The target is an AcrR family transcriptional regulator from Actinomycetes.

Target sequence: MSEVTTKERITAAATYLLTEHGAAGVSMRKVAAAVGITPMAIYQYFPDREALLNAVADAAFAELVRRWEAADRPVEADARLREMLVDHVDFALAQPRLYDYMFTARRDQARKFPADFEARKSPTFNLVADAVSAGIDQELFRGDQDIWETSLIFAALLHGLIQLHHGDRIGMPEPAFRALCLRLGERMIDELRV

Starting nanobody, numbered sequentially along the chain: EVQLLESGGGEVQPGGSLRLSCAASGFTVGNALMSWYRQAPGKQREWVSTIDSFGGADYAESVKGRFTISRDNAKNTLYLQMSSLRAEDTAVYYCATLLVSSRGSTVQVKQYWGQGTLVTVKP

The predicted pose of the binder on its target:
């Protein structure tokens, strides 16, 4: 009786290698060696490196959602967006190479605005969109807003700040950077308010 | 219990050579992903080289052509042959392995480290 599949072990090893070395540090041979299987056997589970890395990204997105849902979250939409901002920055600073692959790297299966987001194919984007929608329903936010474009503004602010930080373009210590992200996120939330 | 014990560090003149060894126990070197890392004073630990279970070796650009990773499966030992050493190669060198295990329904991926061995290249 096995509760963990070989495919899950392969994905976990690839996630570790990506986290430590970036996408360029992941090869089918390295992953197979870490798992203790042959390079030929790994192809029974994933047809190529890109398929494996897409599975890593999908698992990482699902884990972010799981962690969000496991915690008690505010009912008020503006407070929810604030907590999402904090969680997003925490992840990006803790795992910069995984973050870069998930959100920045060019990859064929990355979700594309607007259609994929409107079809709810991005689990983490859905959380933001649902918070924006909830804020409108709660009358905390103005009702004259496109939910998807508003959510994209929030995502673009966060990704832009993180990208500037990772590129060493923001000259402040990490606690000050976190405070900056919160201040700028709060200004954006203020623009949404009734 | 996984253990990694490095040896062979020391002081060497520029252009010189050293061979580092890493004696491993608790797993089979020939079946594992084995790596060398180094950490210069005041800097972050950096990857140097990796050898997979099939003999495929990769190197950081800064050491390519000067360092050779190898193993002796009968001795369960990993090696790093260093040549054409430069002052910037001065660092503590660490042996490492990445192992995947399962405990119940949980996958564990863990990097194991040795204690390190100091290499000093004199100016």
């Amino acid at each position: 009786m096995s509760e963990v599949t070989t495919k899950e072990r392969i994905t976990a090893a690839a996630t570790y290698l990506l986290t430590e070395h970036g996408a360029a540090g992941v090869s089918m041979r390295k992953v197979a060696a870490a798992v203790g299987i042959t390079p030929m056997a790994i192809y029974q589970y994933f047809p190529d490196r890109e398929a494996l890395l897409n599975a890593v990204a999908d698992a990482a997105f699902a884990e972010l959602v799981r962690r969000w849902e496991a915690a008690d979250r505010p009912v008020e939409a503006d407070a929810r967006l604030r907590e999402m901002l904090v969680d997003h920055v925490d992840f990006a600073l803790a795992q910069p190479r995984l973050y870069d692959y998930m959100f920045t790297a060019r990859r064929d299966q990355a979700r594309k605005f607007p259609a994929d987001f409107e079809a709810r194919k991005s689990p983490t984007f859905n959380l933001v969109a649902d918070a924006v929608s909830a804020g409108i329903d709660q009358e905390l936010f103005r009702g004259d807003q496109d939910i998807w474009e508003t959510s994209l503004i929030f995502a673009a602010l966060l990704h832009g700040l993180i990208q500037l930080h990772h590129g060493d373009r923001i000259g402040m210590p990490e606690p000050a950077f976190r405070a900056l992200c919160l201040r700028l996120g709060e200004r954006m939330i203020d623009e949404l308010r009734v | 219990e996984v253990q990694l014990l490095e040896s062979g560090g020391g002081e060497v003149q520029p252009g010189g050579s050293l061979r580092l060894s890493c004696a491993a126990s608790g797993f089979t070197v020939g079946n594992a992903l084995m790596s060398w890392y180094r950490q210069a004073p005041g800097k972050q630990r950096e990857w140097v080289s990796t050898i997979d279970s099939f003999g495929g070796a990769d190197y950081a650009e800064s050491v390519k052509g000067r360092f050779t990773i190898s193993r002796d499966n009968a001795k369960n030992t990993l090696y790093l042959q260093m040549s054409s050493l430069r002052a910037e190669d001065t660092a503590v060198y660490y042996c490492a392995t990445l192992l995947v295990s399962s405990r119940g329904s949980t996958v564990q991926v863990k990097q194991y480290w040795g204690q390190g061995t100091l290499v000093t290249v004199k100016p």

The structures and binding effects described here, however plausible, are computed and not measured.

The first candidate combines F54G, L98F and Q108E, and is predicted to be neutral for affinity. In CDR2, Gly54 gives up a backbone hydrogen bond to target Arg29 and packing against Arg29 and Pro39. In CDR3, Phe98 keeps the leucine's contacts with target Tyr16, Leu17 and Ala34 and adds Ala13, while position 108 stays off the interface. These effects may cancel or may each be small. The starting design remains the parent sequence.

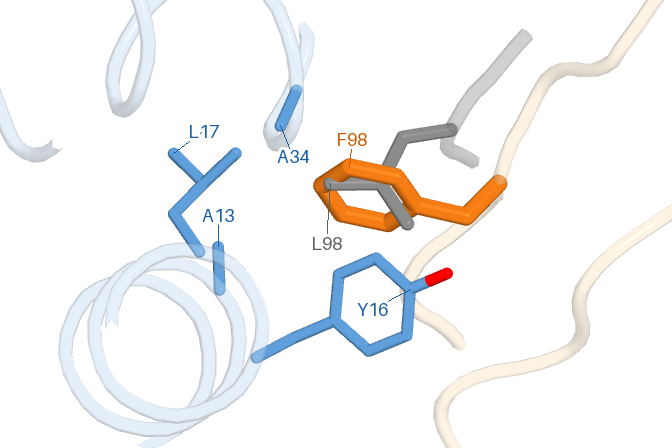
L98F beside target Ala13, Tyr16, Leu17 and Ala34, with the old side chain gray, the new one orange and target residues blue. These views use one predicted model apiece and draw its polar contacts as dashes; the discussion ignores those that don't recur across predictions.

When it comes to L33R, G55S and L98F, predicted binding gets far worse, and no reliable bound arrangement emerges. The binder's Leu33 normally rests against target Lys30 and Ala33, so an arginine would bring bulk and positive charge next to a lysine. I suspect that replacement, though it is not tested alone.

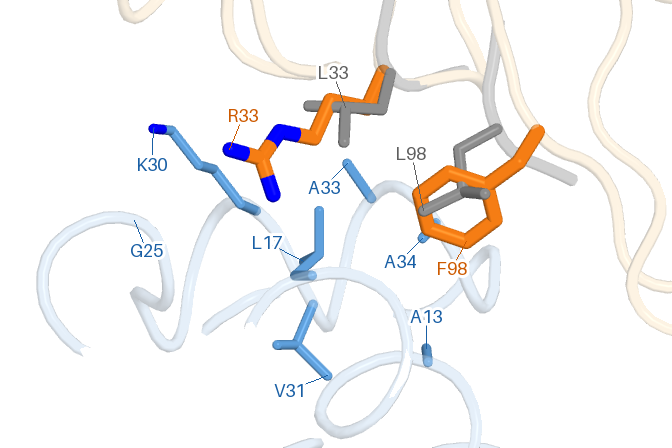
L98F and L33R laid onto the parent's pose, near target Ala13, Leu17, Lys30, Ala33 and Ala34.

Under L99Q, modelled binding is better, and this candidate becomes the parent sequence. Leucine and glutamine both only graze target Ala34, so their own contacts do not explain the gain. Elsewhere, the binder's Leu33 now reaches target Leu17, which may reflect a small change in how the loops settle.

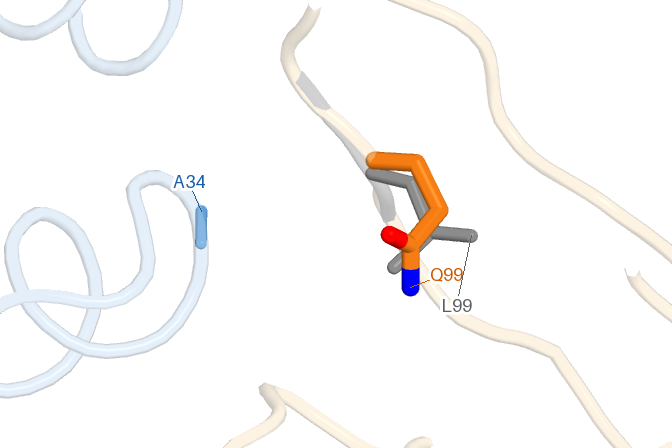
L99Q beside target Ala34.

As a result of L33M, predicted affinity is neither gained nor lost. Methionine keeps the leucine's contacts with target Lys30, Ala33 and Ala34 but loses Leu17, and several nearby contacts reshuffle. A flexible hydrophobic side chain of similar size seems acceptable here, but the parent sequence keeps Leu33.

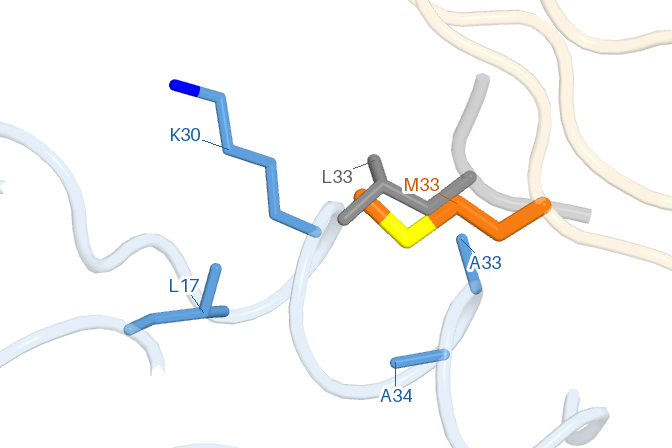
L33M among target Leu17, Lys30, Ala33 and Ala34.

Next I look at N31S, F54G and L98F together, and the predicted call is reduced binding. Ser31 loses a glancing contact with target Ala33, and Gly54 gives up the ring's packing on target Arg29 and Pro39. Phe98 again adds target Ala13, but the binder's Leu33 comes away from target Leu17 and Ala34. A new salt bridge from framework Arg45 to target Glu20 apparently does not compensate, and none of the three replacements is kept.

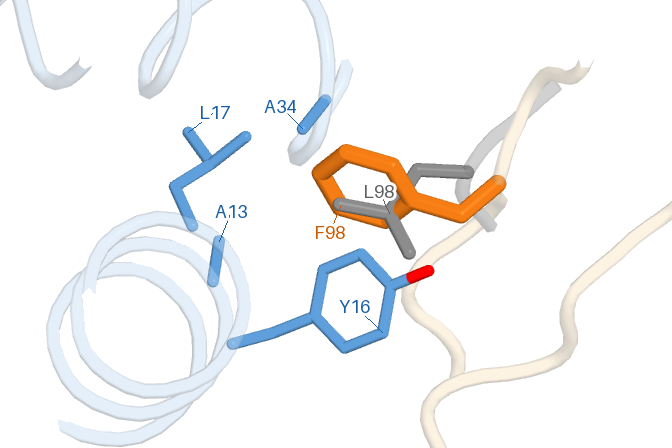
L98F with target Ala13, Tyr16, Leu17 and Ala34.

Here's my read on L98F alone: probably a loss in affinity, going by the prediction. The ring adds target Ala13 to the leucine's contacts, yet binder Leu33 loses target Ala33 and Ala34, and binder Val100 also loses Ala34. I infer that the larger side chain disturbs its neighbours' packing, a cost that may depend on context, since the first candidate carries it and comes out even. Leu98 stays.

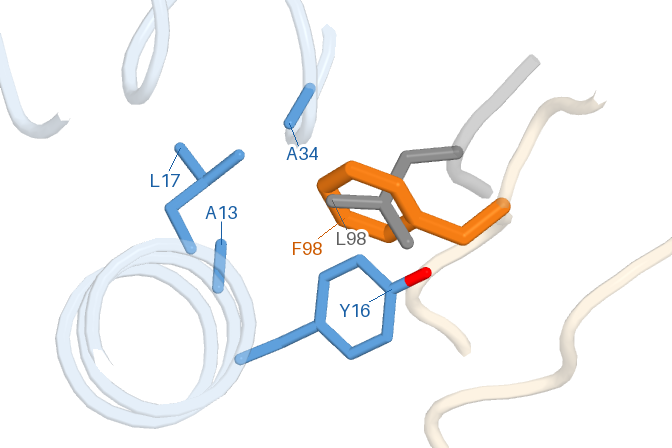
L98F against target Ala13, Tyr16, Leu17 and Ala34.

The A32I, F54Q and G55Y combination reduces predicted affinity and is set aside. Ile32, like the alanine, only brushes target Ala33. Gln54 does not take over the packing on target Arg29 and Pro39, Tyr55 finds no lasting partner, and binder Leu33 loses target Leu17. The added bulk at 32 and 55 buys no interface, though I cannot assign the loss to one replacement.

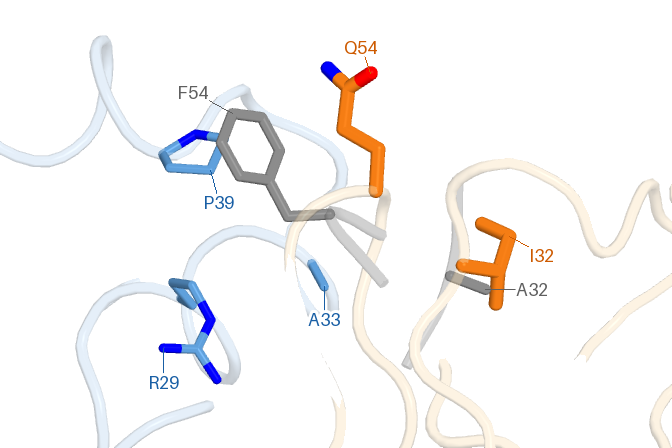
F54Q and A32I with target Arg29, Ala33 and Pro39.

With V107Y, modelled binding gets worse. The CDR3 valine fits against target Val4, Glu8, Arg9 and Ala12, whereas tyrosine holds only Val4 and Ala12. A compact branched side chain probably sits closer to this helix than a long aromatic one can, and the parent sequence keeps it.

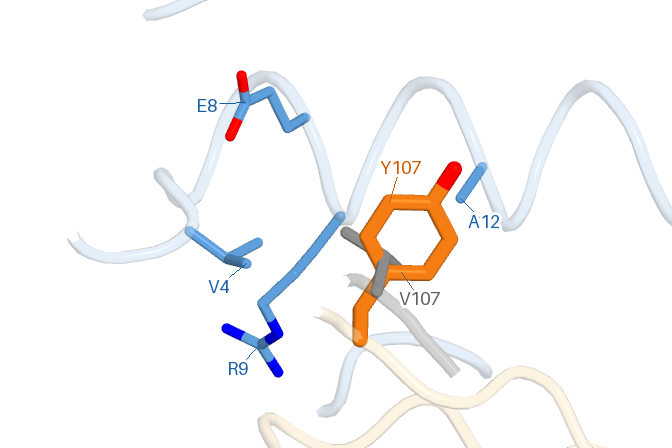
V107Y beside target Val4, Glu8, Arg9 and Ala12.

Under Q108P, predicted binding is essentially unaffected. Neither residue makes a persistent contact with the target, although binder Ser102 picks up target Arg9. The loop seems to tolerate even proline's restricted backbone here, but the replacement is not carried forward.

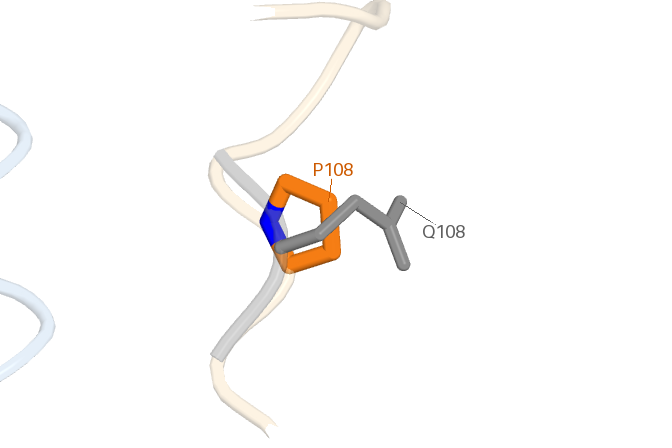
Q108P, with no target residue near enough to draw.

As a result of S53T, L98Y and S102I, a great deal of predicted affinity is lost. The candidate has no dependable docked structure, so I can only reason from the parent sequence, where Ser53 skims target Ala33, Ser102 lies against target Val4, and Leu98 sits on target Tyr16, Leu17 and Ala34. Tyrosine would push a ring and a hydroxyl into that largely nonpolar patch, but the other two replacements may contribute.

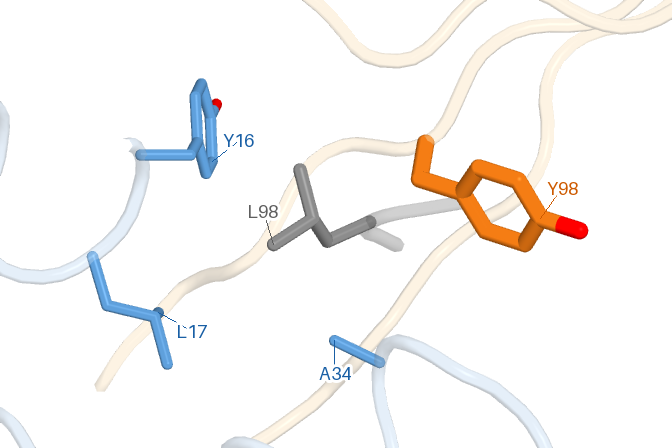
L98Y with target Tyr16, Leu17 and Ala34.

Taking N31S by itself, the predicted call is no real change in binding. Both side chains make only marginal contact with target Ala33, and binder Leu33 slips off target Leu17 without evident cost. This CDR1 position looks peripheral, and the parent sequence is unchanged.

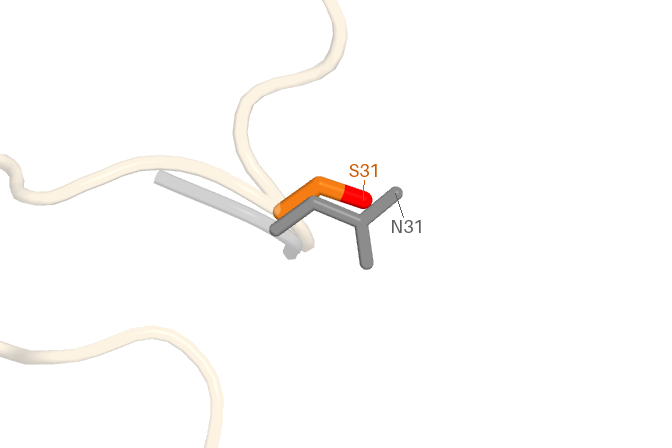
N31S, with no target residue close enough to show.

My read on Q111R is a probable gain in computed affinity. Glutamine scarcely reaches target Tyr16, whereas arginine packs against it and forms a salt bridge with target Glu20. Framework Tyr37 also gains a hydrogen bond to that glutamate. A long side chain with a positive tip seems well matched to an aromatic ring and an acid one helical turn apart. This candidate becomes the parent sequence.

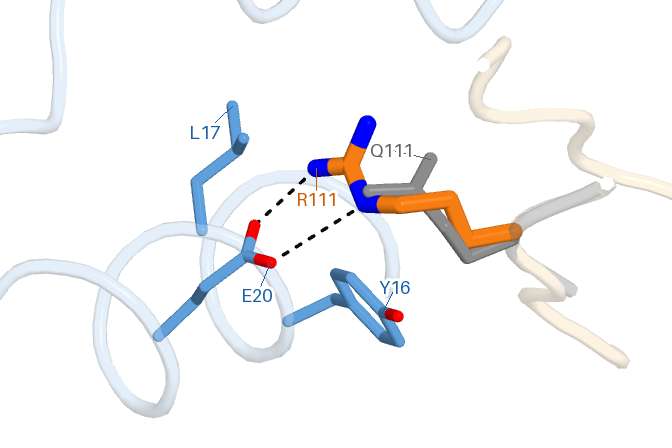
Q111R beside target Tyr16, Leu17 and Glu20.

The L33W, D58K and S102Y combination sharply reduces predicted affinity, leaving no credible binding pose. Lys58 puts a like charge where the binder's aspartate pairs with target Lys30. Trp33 may overfill the leucine's place on target Leu17, Lys30, Ala33 and Ala34, and Tyr102 adds bulk beside target Val4. Any of these could be responsible, and none is kept.

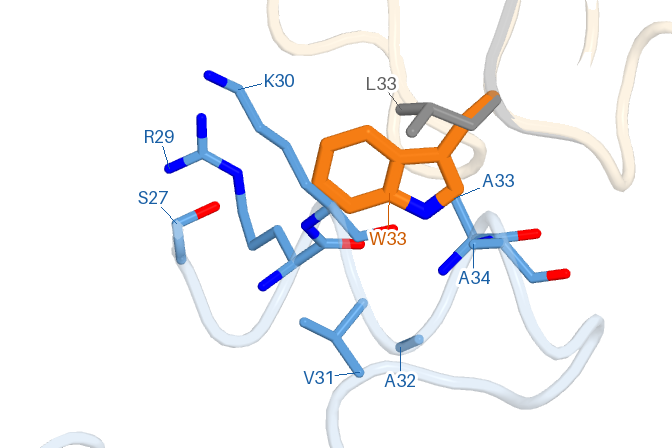
L33W laid onto the parent's pose, near target Arg29, Lys30, Ala33 and Ala34.

When it comes to N31S, F54G and R111K, modelled binding gets better, and all three enter the parent sequence. Lys111 preserves the packing on target Tyr16 and the salt bridge to Glu20, and framework Tyr37 now packs against that glutamate too. Ser31 still only grazes target Ala33 and Gly36, Gly54 gives up target Arg29 and Pro39, and binder Val107 loses target Arg9. The contacts do not clearly explain the gain, but the Phe54 ring appears dispensable.

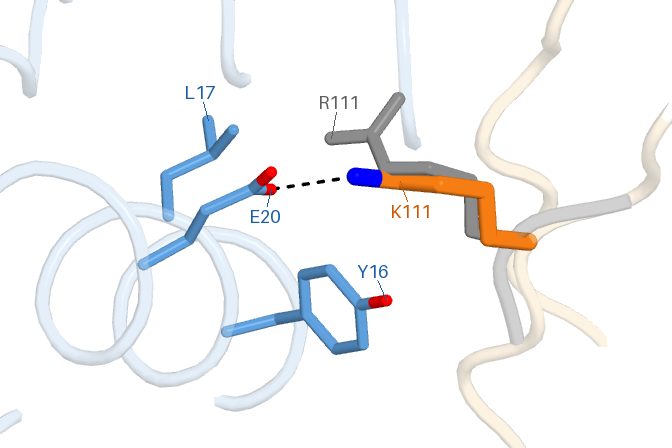
R111K beside target Tyr16, Leu17 and Glu20.

Under A32S, predicted binding stays about where it is. Serine, like alanine, sits just at the edge of target Ala33, and its hydroxyl seems to add nothing. The parent sequence keeps Ala32.

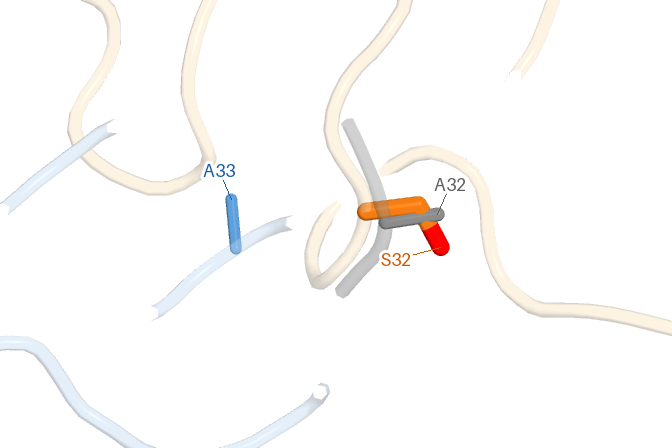
A32S beside target Ala33.

The best design overall carries N31S, F54G, L99Q and Q111K relative to the start. It is predicted to bind far better than the starting nanobody, with moderate confidence in the modelled interface.

Final sequence: EVQLLESGGGEVQPGGSLRLSCAASGFTVGSALMSWYRQAPGKQREWVSTIDSGGGADYAESVKGRFTISRDNAKNTLYLQMSSLRAEDTAVYYCATLQVSSRGSTVQVKKYWGQGTLVTVKP

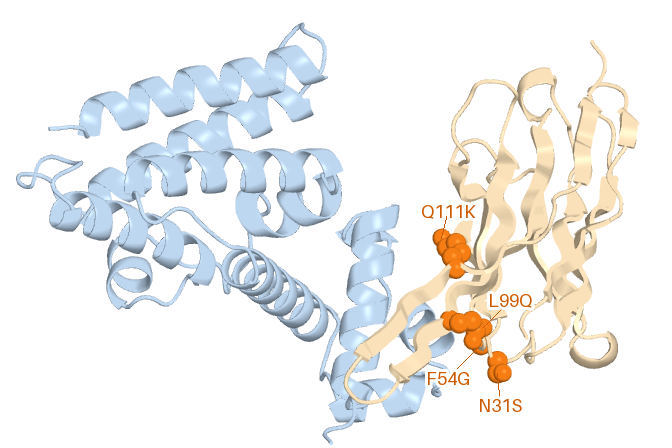
The whole final complex, with the target pale blue, the binder pale orange and side chains that differ from the start as orange spheres.

Against this target, the predictions favor a core of modestly sized aliphatic side chains. Binder Leu33 covers target Leu17, Lys30, Ala33 and Ala34, with methionine tolerated, and Leu98 covers target Tyr16, Leu17 and Ala34. The binder's valines at 100, 107 and 109 line the target's stretch from Val4 to Tyr16, helped by Ser102, while framework Trp47 rests on target His21.

Around that core, the favored designs complement the target's charges. Binder Asp52 and Asp58 pair with target Arg29 and Lys30, and a lysine or arginine at 111 engages target Tyr16 and Glu20, supported by binder Tyr37. Glutamine is preferred to leucine at 99, for reasons the contacts leave unclear, while 31, 32 and 108 accept some variation and 54 can be glycine. The predictions argue against aromatic rings at 98 and 107. They also caution against very bulky or positive residues at 33 and a charge reversal at 58, though that evidence comes only from combined replacements.